The target was a DUF1059 domain-containing protein from Imtechella halotolerans.

Target sequence: MGETKKPNIMGKMLLCRDLGFDCDGIIHAKTENEIIRIASEHAAEIHEVEELTSTMIAKIKSAIREEG

Starting nanobody, numbered sequentially like the target: DVQLVESGGGLVNPGGSLRLSCAASGRTDGIKSMGWFRQAPGKEREFVVAITKEGGTLDAVSLEGRFTISRDNAKNTVYLQINSLRPEDTAVYYCASRRRNPGGSLTSPSGYDYWGQGTLVTVSS

This is the structural model for those sequences.
């Protein structure tokens, strides 16, 4: 008998390392905007990034994974 | 201002679980985020997890998902569920709150305004 997987598409996650940072952080949130907001605070204060560029925002969006 | 009281610490066997609580009282209306830190003997205070007012979380990948934060807004309380406990998890666990973005990181003790007195978790070796 094969395994049955329940999809869970309500949550999203982001690994800091997927952005190229050398850090151990993982972010979980329901929305992409909340992921971006948390990532922005984390990056600005830990990785000395003054503001997110459009390139970084696109990178964050492409690295977000659905949880499930 | 804000008072934070942790509870739920104790002695547990390896592989066991604990649920820690942190009750916030006082001027809690300005709290934007709450988090858990831990400090083992002879080590610096280490970030475990944080939760925002909207429910988003930030945690450490090295903790392998064993630490789950949740909140009960009606009680102004956050919880830390710790599973698959290991001897290296032995530490005093501290709850902290953060009012606004005060210029410190969510993962740094300097990013938090108020702290509890801590609750001891001991995992037998």
């Amino acid at each position: 008998m094969g395994e049955t997987k329940k999809p869970n598409i309500m949550g999203k996650m982001l690994l800091c390392r997927d952005l190229g940072f050398d850090c151990d952080g993982i972010i979980h949130a329901k929305t992409e905007n909340e992921i971006i907001r948390i990532a922005s605070e984390h990056a600005a204060e830990i990785h000395e990034v003054e503001e997110l560029t459009s390139t970084m925002i696109a990178k964050i969006k492409s690295a977000i994974r659905e949880e499930g | 201002d804000v008072q934070l009281v942790e509870s739920g610490g104790g002695l547990v066997n390896p592989g066991g679980s604990l649920r820690l609580s942190c009750a916030a009282s006082g001027r809690t209306d300005g709290i934007k985020s709450m988090g858990w830190f831990r400090q083992a003997p002879g080590k610096e205070r280490e970030f475990v997890v944080a939760i925002t007012k909207e429910g988003g979380t930030l945690d450490a990948v090295s903790l392998e998902g064993r630490f789950t934060i949740s909140r009960d807004n009606a009680k102004n309380t956050v919880y830390l569920q710790i599973n698959s406990l290991r001897p290296e998890d032995t530490a005093v666990y501290y709850c902290a709150s953060r009012r606004r973005n005060p210029g410190g990181s969510l993962t740094s003790p300097s990013g938090y305004d108020y702290w509890g007195q801590g609750t001891l978790v001991t995992v037998s070796s």

All structures and effects on binding described here came from computer prediction, not laboratory measurement.

The first mutant carried E54→G in the binder's CDR2. The starting design had no reliable pose, so no contacts could be assigned to E54. With this edit, the binder was about unchanged in predicted binding. Removing the acidic side chain left its placement just as uncertain, and the starting design was kept.

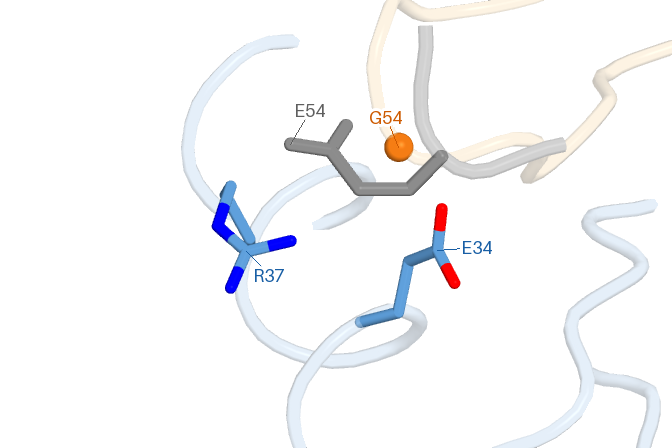
E54→G near target E34 and R37, with the old side chain in gray, the new one in orange and target residues in blue. In every panel, a dashed line is a polar contact in that particular model; the discussion ignores those that don't recur across predictions.

L58→M changed another CDR2 residue that had no assignable contacts. This variant was predicted to bind the target far better, and it became the best design so far. A confident pose emerged, with M58 packed against target G25 and I27 on a strand and H42 on a helix. The unbranched, flexible methionine probably fitted between strand and helix more easily than leucine.

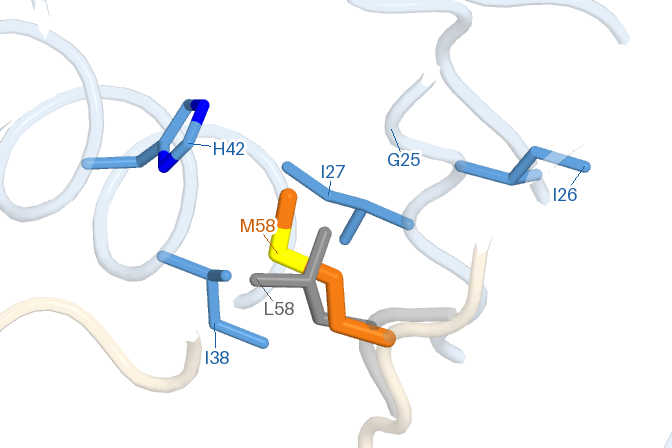
L58→M with target G25, I26, I27, I38 and H42.

R99→D and G103→R came together in CDR3. R99 had no consistent contact with the target, and G103 only grazed target E45. The pair pushed predicted binding upward, and both edits were carried forward. D99 made no lasting contact either, while R103 brushed target E41 and E45. A positive charge near these glutamates may have helped, but the contacts were faint and neither edit was tried alone.

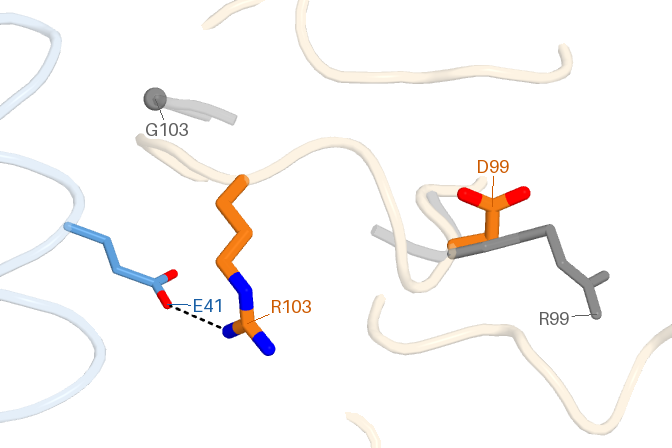
G103→R and R99→D with target E41, the old binder laid onto the new pose.

The next mutant combined E54→K, M58→L, D59→Y and G104→R. E54 had formed a salt bridge with target R37 while lying near the like-charged E34. M58 had packed on target I27 and H42, D59 had paired its backbone with I26, and G104 had lightly touched E41 and E45. Predicted binding went down sharply, and no dependable pose remained. Undoing the helpful methionine was a likely contributor, though the other edits could have added to the loss.

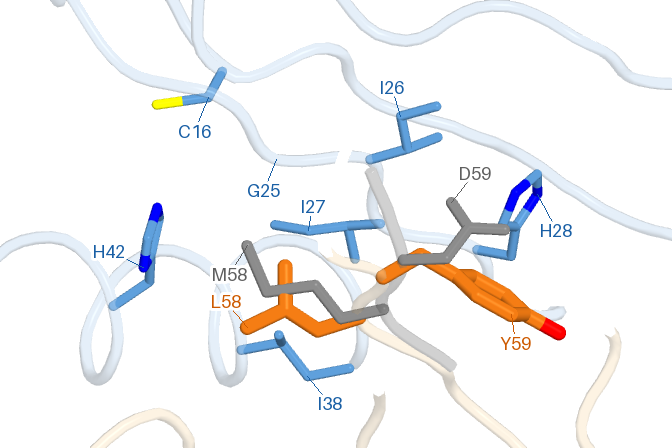
M58→L and D59→Y with target C16, G25, I26, I27, H28, I38 and H42.

G56→N was paired with S105→H. The backbone of G56 had hydrogen-bonded to target E34. S105 had nestled against target H42, E45 and I46, hydrogen-bonding to H42 and, through its backbone, to E45. Carrying both edits, the binder was severely impaired in predicted binding. It could no longer be placed with confidence. Each edit enlarged a small residue close to the target, so crowding at either site was plausible.

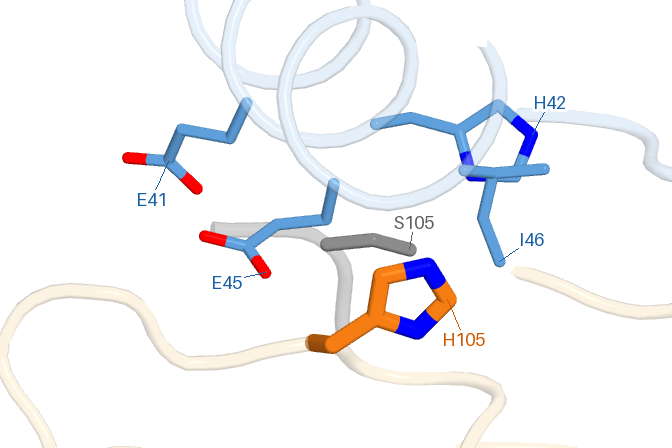
S105→H with target E41, H42, E45 and I46.

T52→I altered a CDR2 threonine that had hydrogen-bonded to target E34 and rested on I38. The variant was predicted to bind far worse, and its pose became uncertain. Isoleucine kept the branched shape but was larger and lacked the hydroxyl. This spot, with an acid beside a hydrophobic residue, probably suited threonine's compact mix of polar and nonpolar groups.

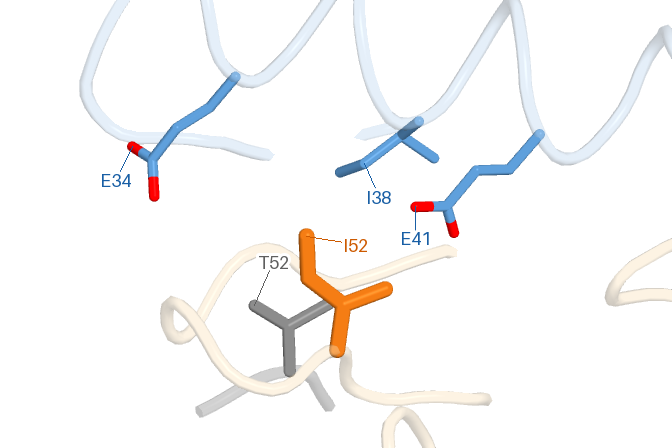
T52→I with target E34, I38 and E41.

Another mutant carried M58→H, D59→R, S105→T and S108→N. M58 had lain against target I27 and H42, and D59 had bonded backbone to backbone with I26. S105 had been anchored at target H42, E45 and I46, and S108 had hydrogen-bonded to E45. Together the edits drove predicted binding steeply downward, leaving no trustworthy pose. A rigid, polar histidine was probably a poor substitute for methionine, but with CDR2 and CDR3 both disturbed, no single cause could be picked out.

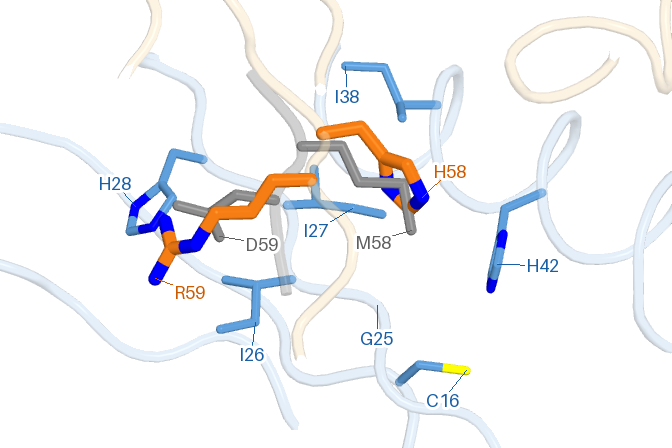
M58→H and D59→R with target C16, G25, I26, I27, H28, I38 and H42.

G56→M put a long side chain on the glycine whose backbone had bonded to target E34. Predicted binding fell a long way, and the model could not settle on a pose. There may have been no room for the side chain, or CDR2 may have needed a backbone conformation that only glycine adopts easily.

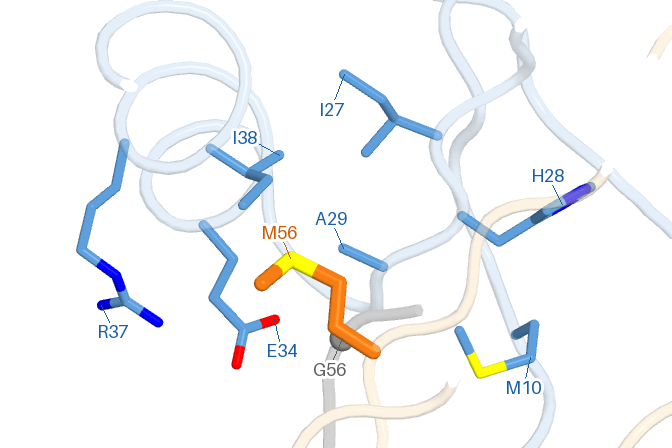
G56→M with target M10, I27, H28, A29, E34, R37 and I38.

T52→S, S105→T, L106→M and T107→P were made together. T52 had engaged target E34 and I38, and S105 had held H42, E45 and I46. L106 had packed on target I38, while T107 had only skimmed H42 and I46. With these edits, the binder was much weaker in predicted binding. S52 merely grazed target E34, and T105 grazed I38. M106 now packed on target E41, E45 and I46, and P107 on H42 and I46. D59 gained a hydrogen bond to target H28 and G104 a backbone one to E41, but S108 lost its bond to E45. CDR3 seemed to have shifted along the helix, and the new contacts apparently did not make up for the old hydrogen bonds.

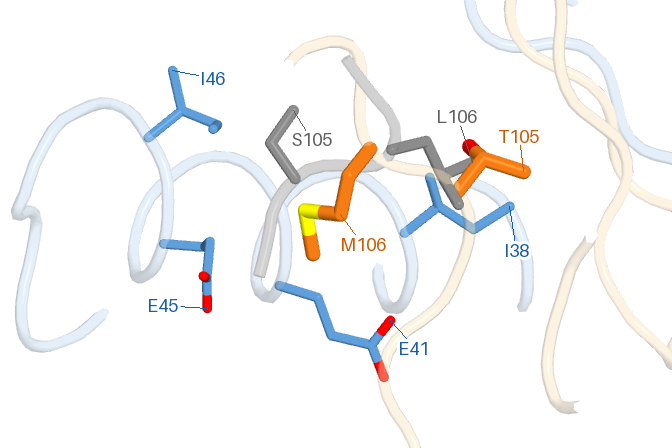
S105→T and L106→M with target I38, E41, E45 and I46, the old binder laid onto the new pose.

The next set was G55→Y, S105→G, L106→F and S108→Y. G55 had lightly touched target E34, S105 had bonded to H42 and E45, L106 had leaned on I38, and S108 had bonded to E45. This variant was computed to bind far worse and had no reliable placement. Crowding by the aromatic rings and loss of the serine hydroxyls were both plausible causes.

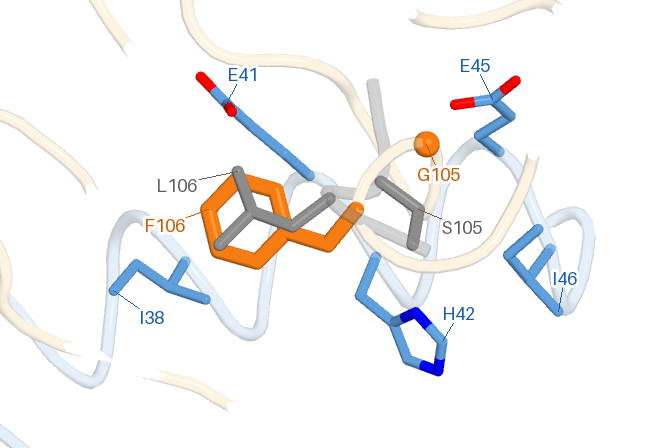
S105→G and L106→F with target I38, E41, H42, E45 and I46, the variant laid onto the earlier design's pose.

G56→L returned to the glycine with the backbone bond to target E34. The edit sent predicted binding far downward, again without a well-defined pose. Methionine and leucine had now each failed here alone, and asparagine in combination, suggesting that the position had little tolerance for a side chain.

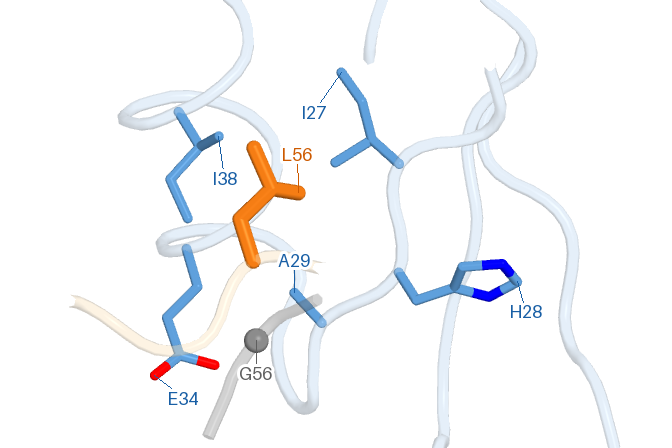
G56→L with target I27, H28, A29, E34 and I38.

T107→M replaced a CDR3 residue that had made only glancing contact with target H42 and I46. Predicted binding went up, and this mutant became the best design so far. M107 packed against target G25 and H42, while D59 gained a hydrogen bond to H28 and S110 one to E45. The longer side chain probably filled space between helix and strand that threonine could not reach.

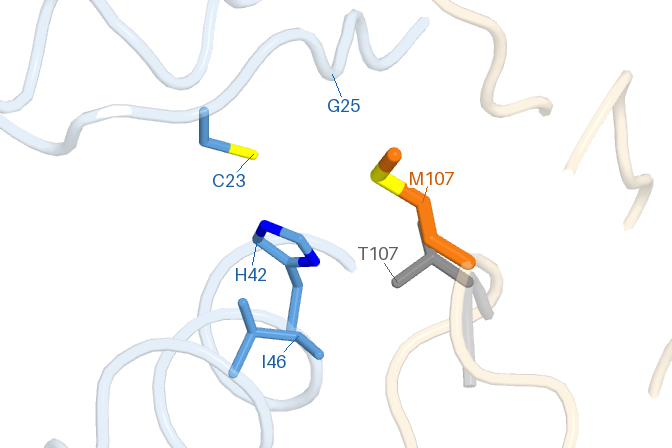
T107→M with target C23, G25, H42 and I46.

T52→K and S105→R added positive charge near the target's acidic helix. In the best design so far, T52 had packed on target I38, and S105 had sat against H42, E45 and I46, bonding to H42 and E45. Carrying the pair, the binder was greatly impaired in predicted binding. K52 still touched target I38 and formed a salt bridge with E41, but R105 held only E45. E54 moved away from target E34 and lost its bridge to R37, and M58 lost its packing on G25. Complementary charge apparently could not compensate for the close fit of the smaller residues.

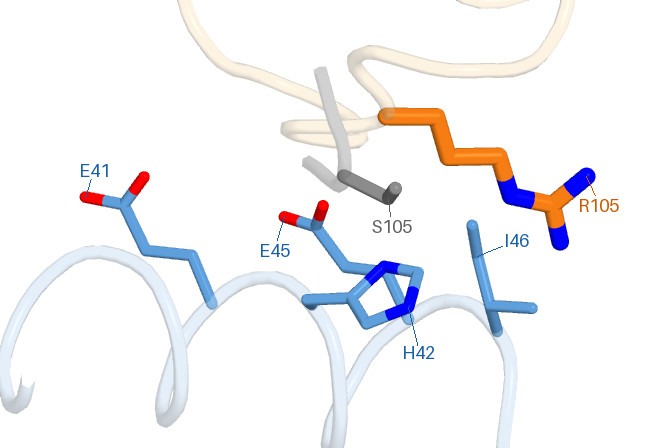
S105→R with target E41, H42, E45 and I46.

E54→G was tried again, now that E54 had a defined place, bridging to target R37 and lying close to E34. The variant was predicted to bind about the same and was not kept. G54 barely reached target E34, V61 gained a backbone hydrogen bond to D24, and D59 stopped packing on I26. Losing an attraction and a repulsion together may have roughly canceled out.

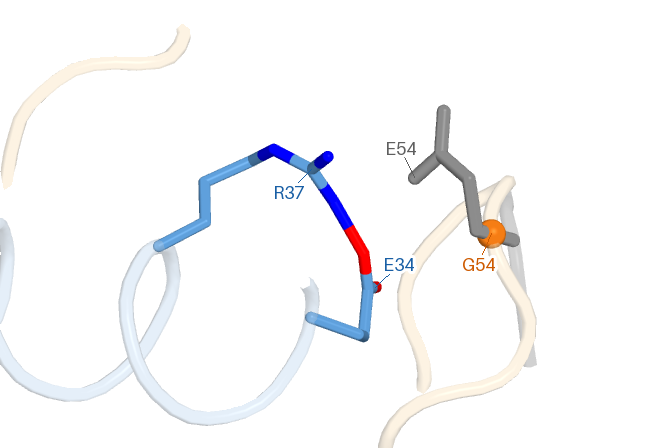
E54→G with target E34 and R37.

S33→A changed a CDR1 residue that had no regular contact with the target. The edit moved predicted binding neither up nor down to speak of, and was set aside. A33 also stayed clear of the target, which probably explained the result. The backbone bond from V61 to target D24 appeared again, without evident benefit.

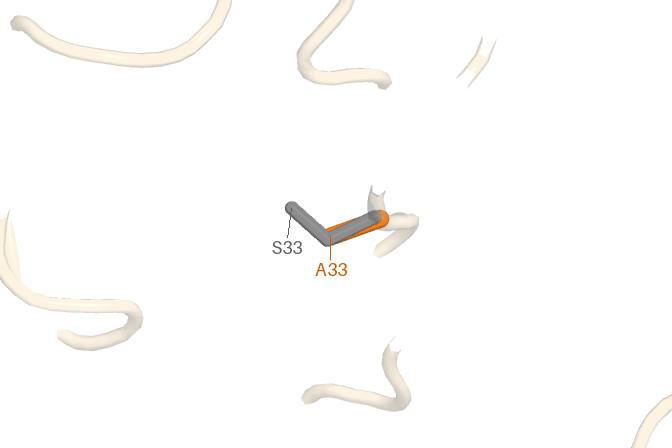
S33→A, with no target residue close enough to be drawn.

S105→Y changed only the serine that had bonded to target H42 and E45 and packed on both as well as I46. Predicted binding dropped heavily. Y105 still lay against target H42 and E45 but made neither hydrogen bond, and S108 and S110 lost their bonds to E45, although V61 gained its bond to D24. The ring probably pushed the loop off the helix. Every mutant lacking S105 had fared far worse, consistent with a need for both its small size and its hydroxyl, though only this one isolated the position.

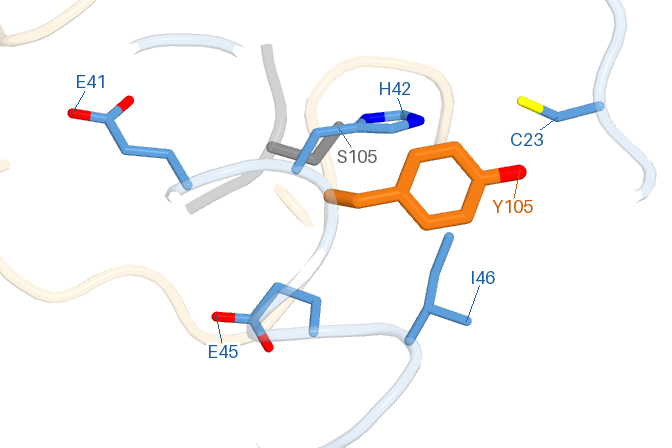
S105→Y with target C23, E41, H42, E45 and I46.

D59→I was combined with R103→G. D59 had paired its backbone with target I26, packed on it and hydrogen-bonded to H28, while R103 had brushed E41 and E45. With both edits, the binder was essentially unchanged in predicted binding, and neither was kept. I59 preserved the backbone pairing, and G103 grazed target E41. Framework E64 took over the packing on target I26 and the bond to H28, while S62 lost its bonds to D24. Neither original side chain seemed essential.

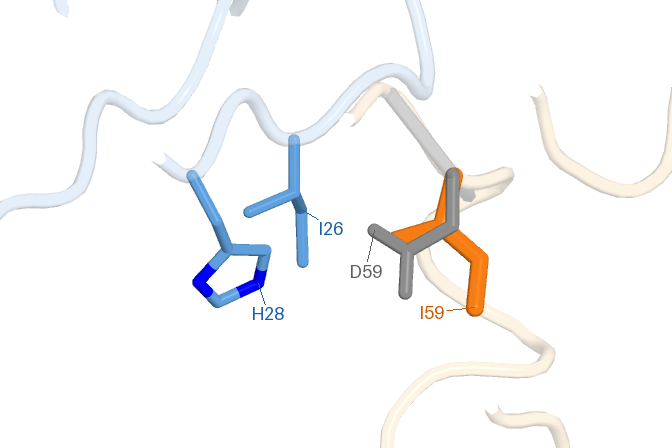
D59→I with target I26 and H28.

A further mutant carried E54→G, P102→R, S110→R and Y112→F. E54 had lain by target E34 and bridged to R37, P102 had grazed E41, S110 had hydrogen-bonded to E45, and Y112 had made no stable contact. It was predicted to bind about as well as the best design so far, which was retained. G54 only skimmed target E34 and R110 only E45, while R102 and F112 had no lasting contact. K32 gained a salt bridge with target E41, and the backbones of V61 and G104 bonded to D24 and E41, respectively. These gains may simply have balanced the losses.

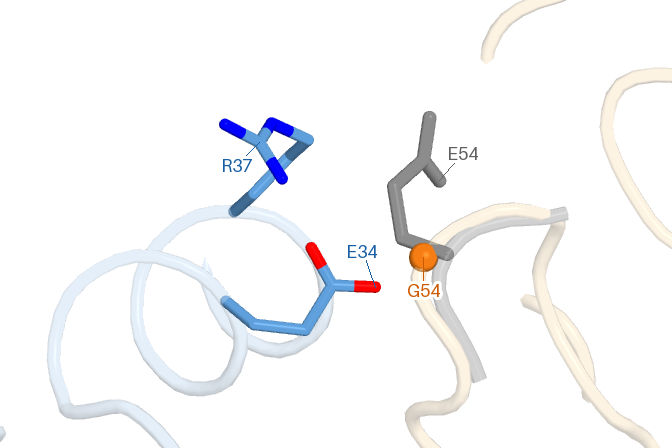
E54→G with target E34 and R37.

S33→A, D59→G, R100→K and S110→R formed the next mutant. S33 and R100 had had no steady partners on the target. D59 had engaged target I26 and H28, and S110 had bonded to E45. The set raised predicted binding, and all its edits were kept. A33 and K100 remained out of steady contact, R110 grazed target E45, and G59 retained the backbone pairing with I26. E64 packed on target I26 and bonded to H28, V61 bonded to D24, and M58 lost its packing on G25. Glycine may have let the framework settle against the strand, but similar contacts had appeared earlier without a gain, so the cause remained unclear.

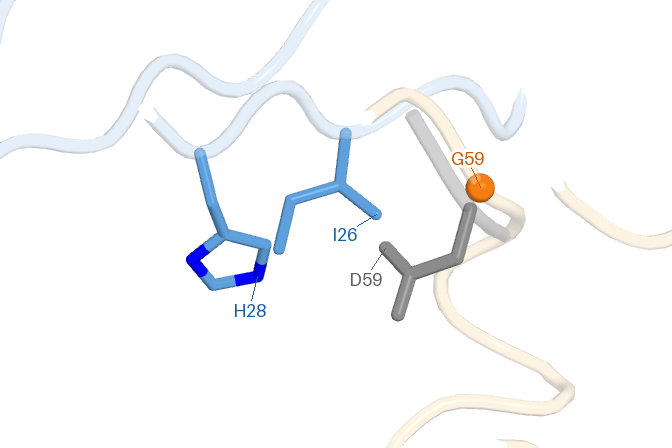
D59→G with target I26 and H28.

That mutant was the best overall, with a confident interface and far better predicted binding than the start. It carried S33→A, L58→M, D59→G, R99→D, R100→K, G103→R, T107→M and S110→R.

Final sequence: DVQLVESGGGLVNPGGSLRLSCAASGRTDGIKAMGWFRQAPGKEREFVVAITKEGGTMGAVSLEGRFTISRDNAKNTVYLQINSLRPEDTAVYYCASRDKNPRGSLMSPRGYDYWGQGTLVTVSS

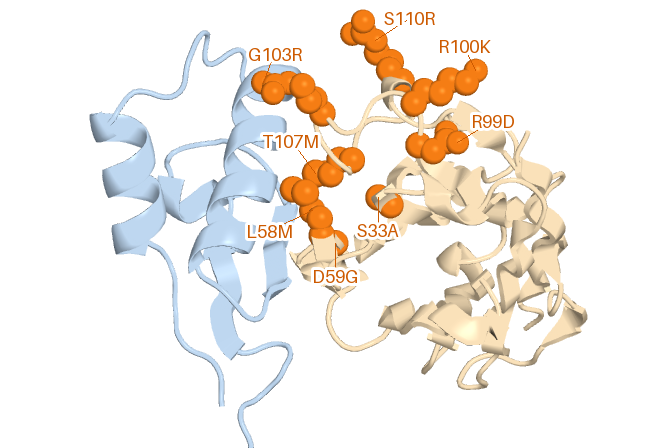
The whole final complex, with the target in pale blue, the binder in pale orange and side chains that differ from the start as orange spheres.

The predictions favored a binder that gripped both the target's strand and its neighboring helix. Binder T57, G59 and V61 paired their backbones with target H28, I26 and D24, supported by framework S62 and E64. Position 59 appeared to need its backbone more than any particular side chain. Flexible, hydrophobic methionines at binder positions 58 and 107 gave the clearest single-edit gains. Both packed on target H42, and M58 also on I27.

Against the helix, the predictions favored small residues able to hydrogen-bond: T52 and the backbone of G56 at target E34, S105 at H42 and E45, and S108 at E45. Binder T52 and L106 covered target I38. R103 ended in a salt bridge with target E41, though it had seemed dispensable earlier, and binder positions 33 and 54 tolerated smaller residues. The changes to avoid, by these predictions, were adding a side chain at 56 and replacing T52, M58 or S105, even with positive residues that matched the helix's charge.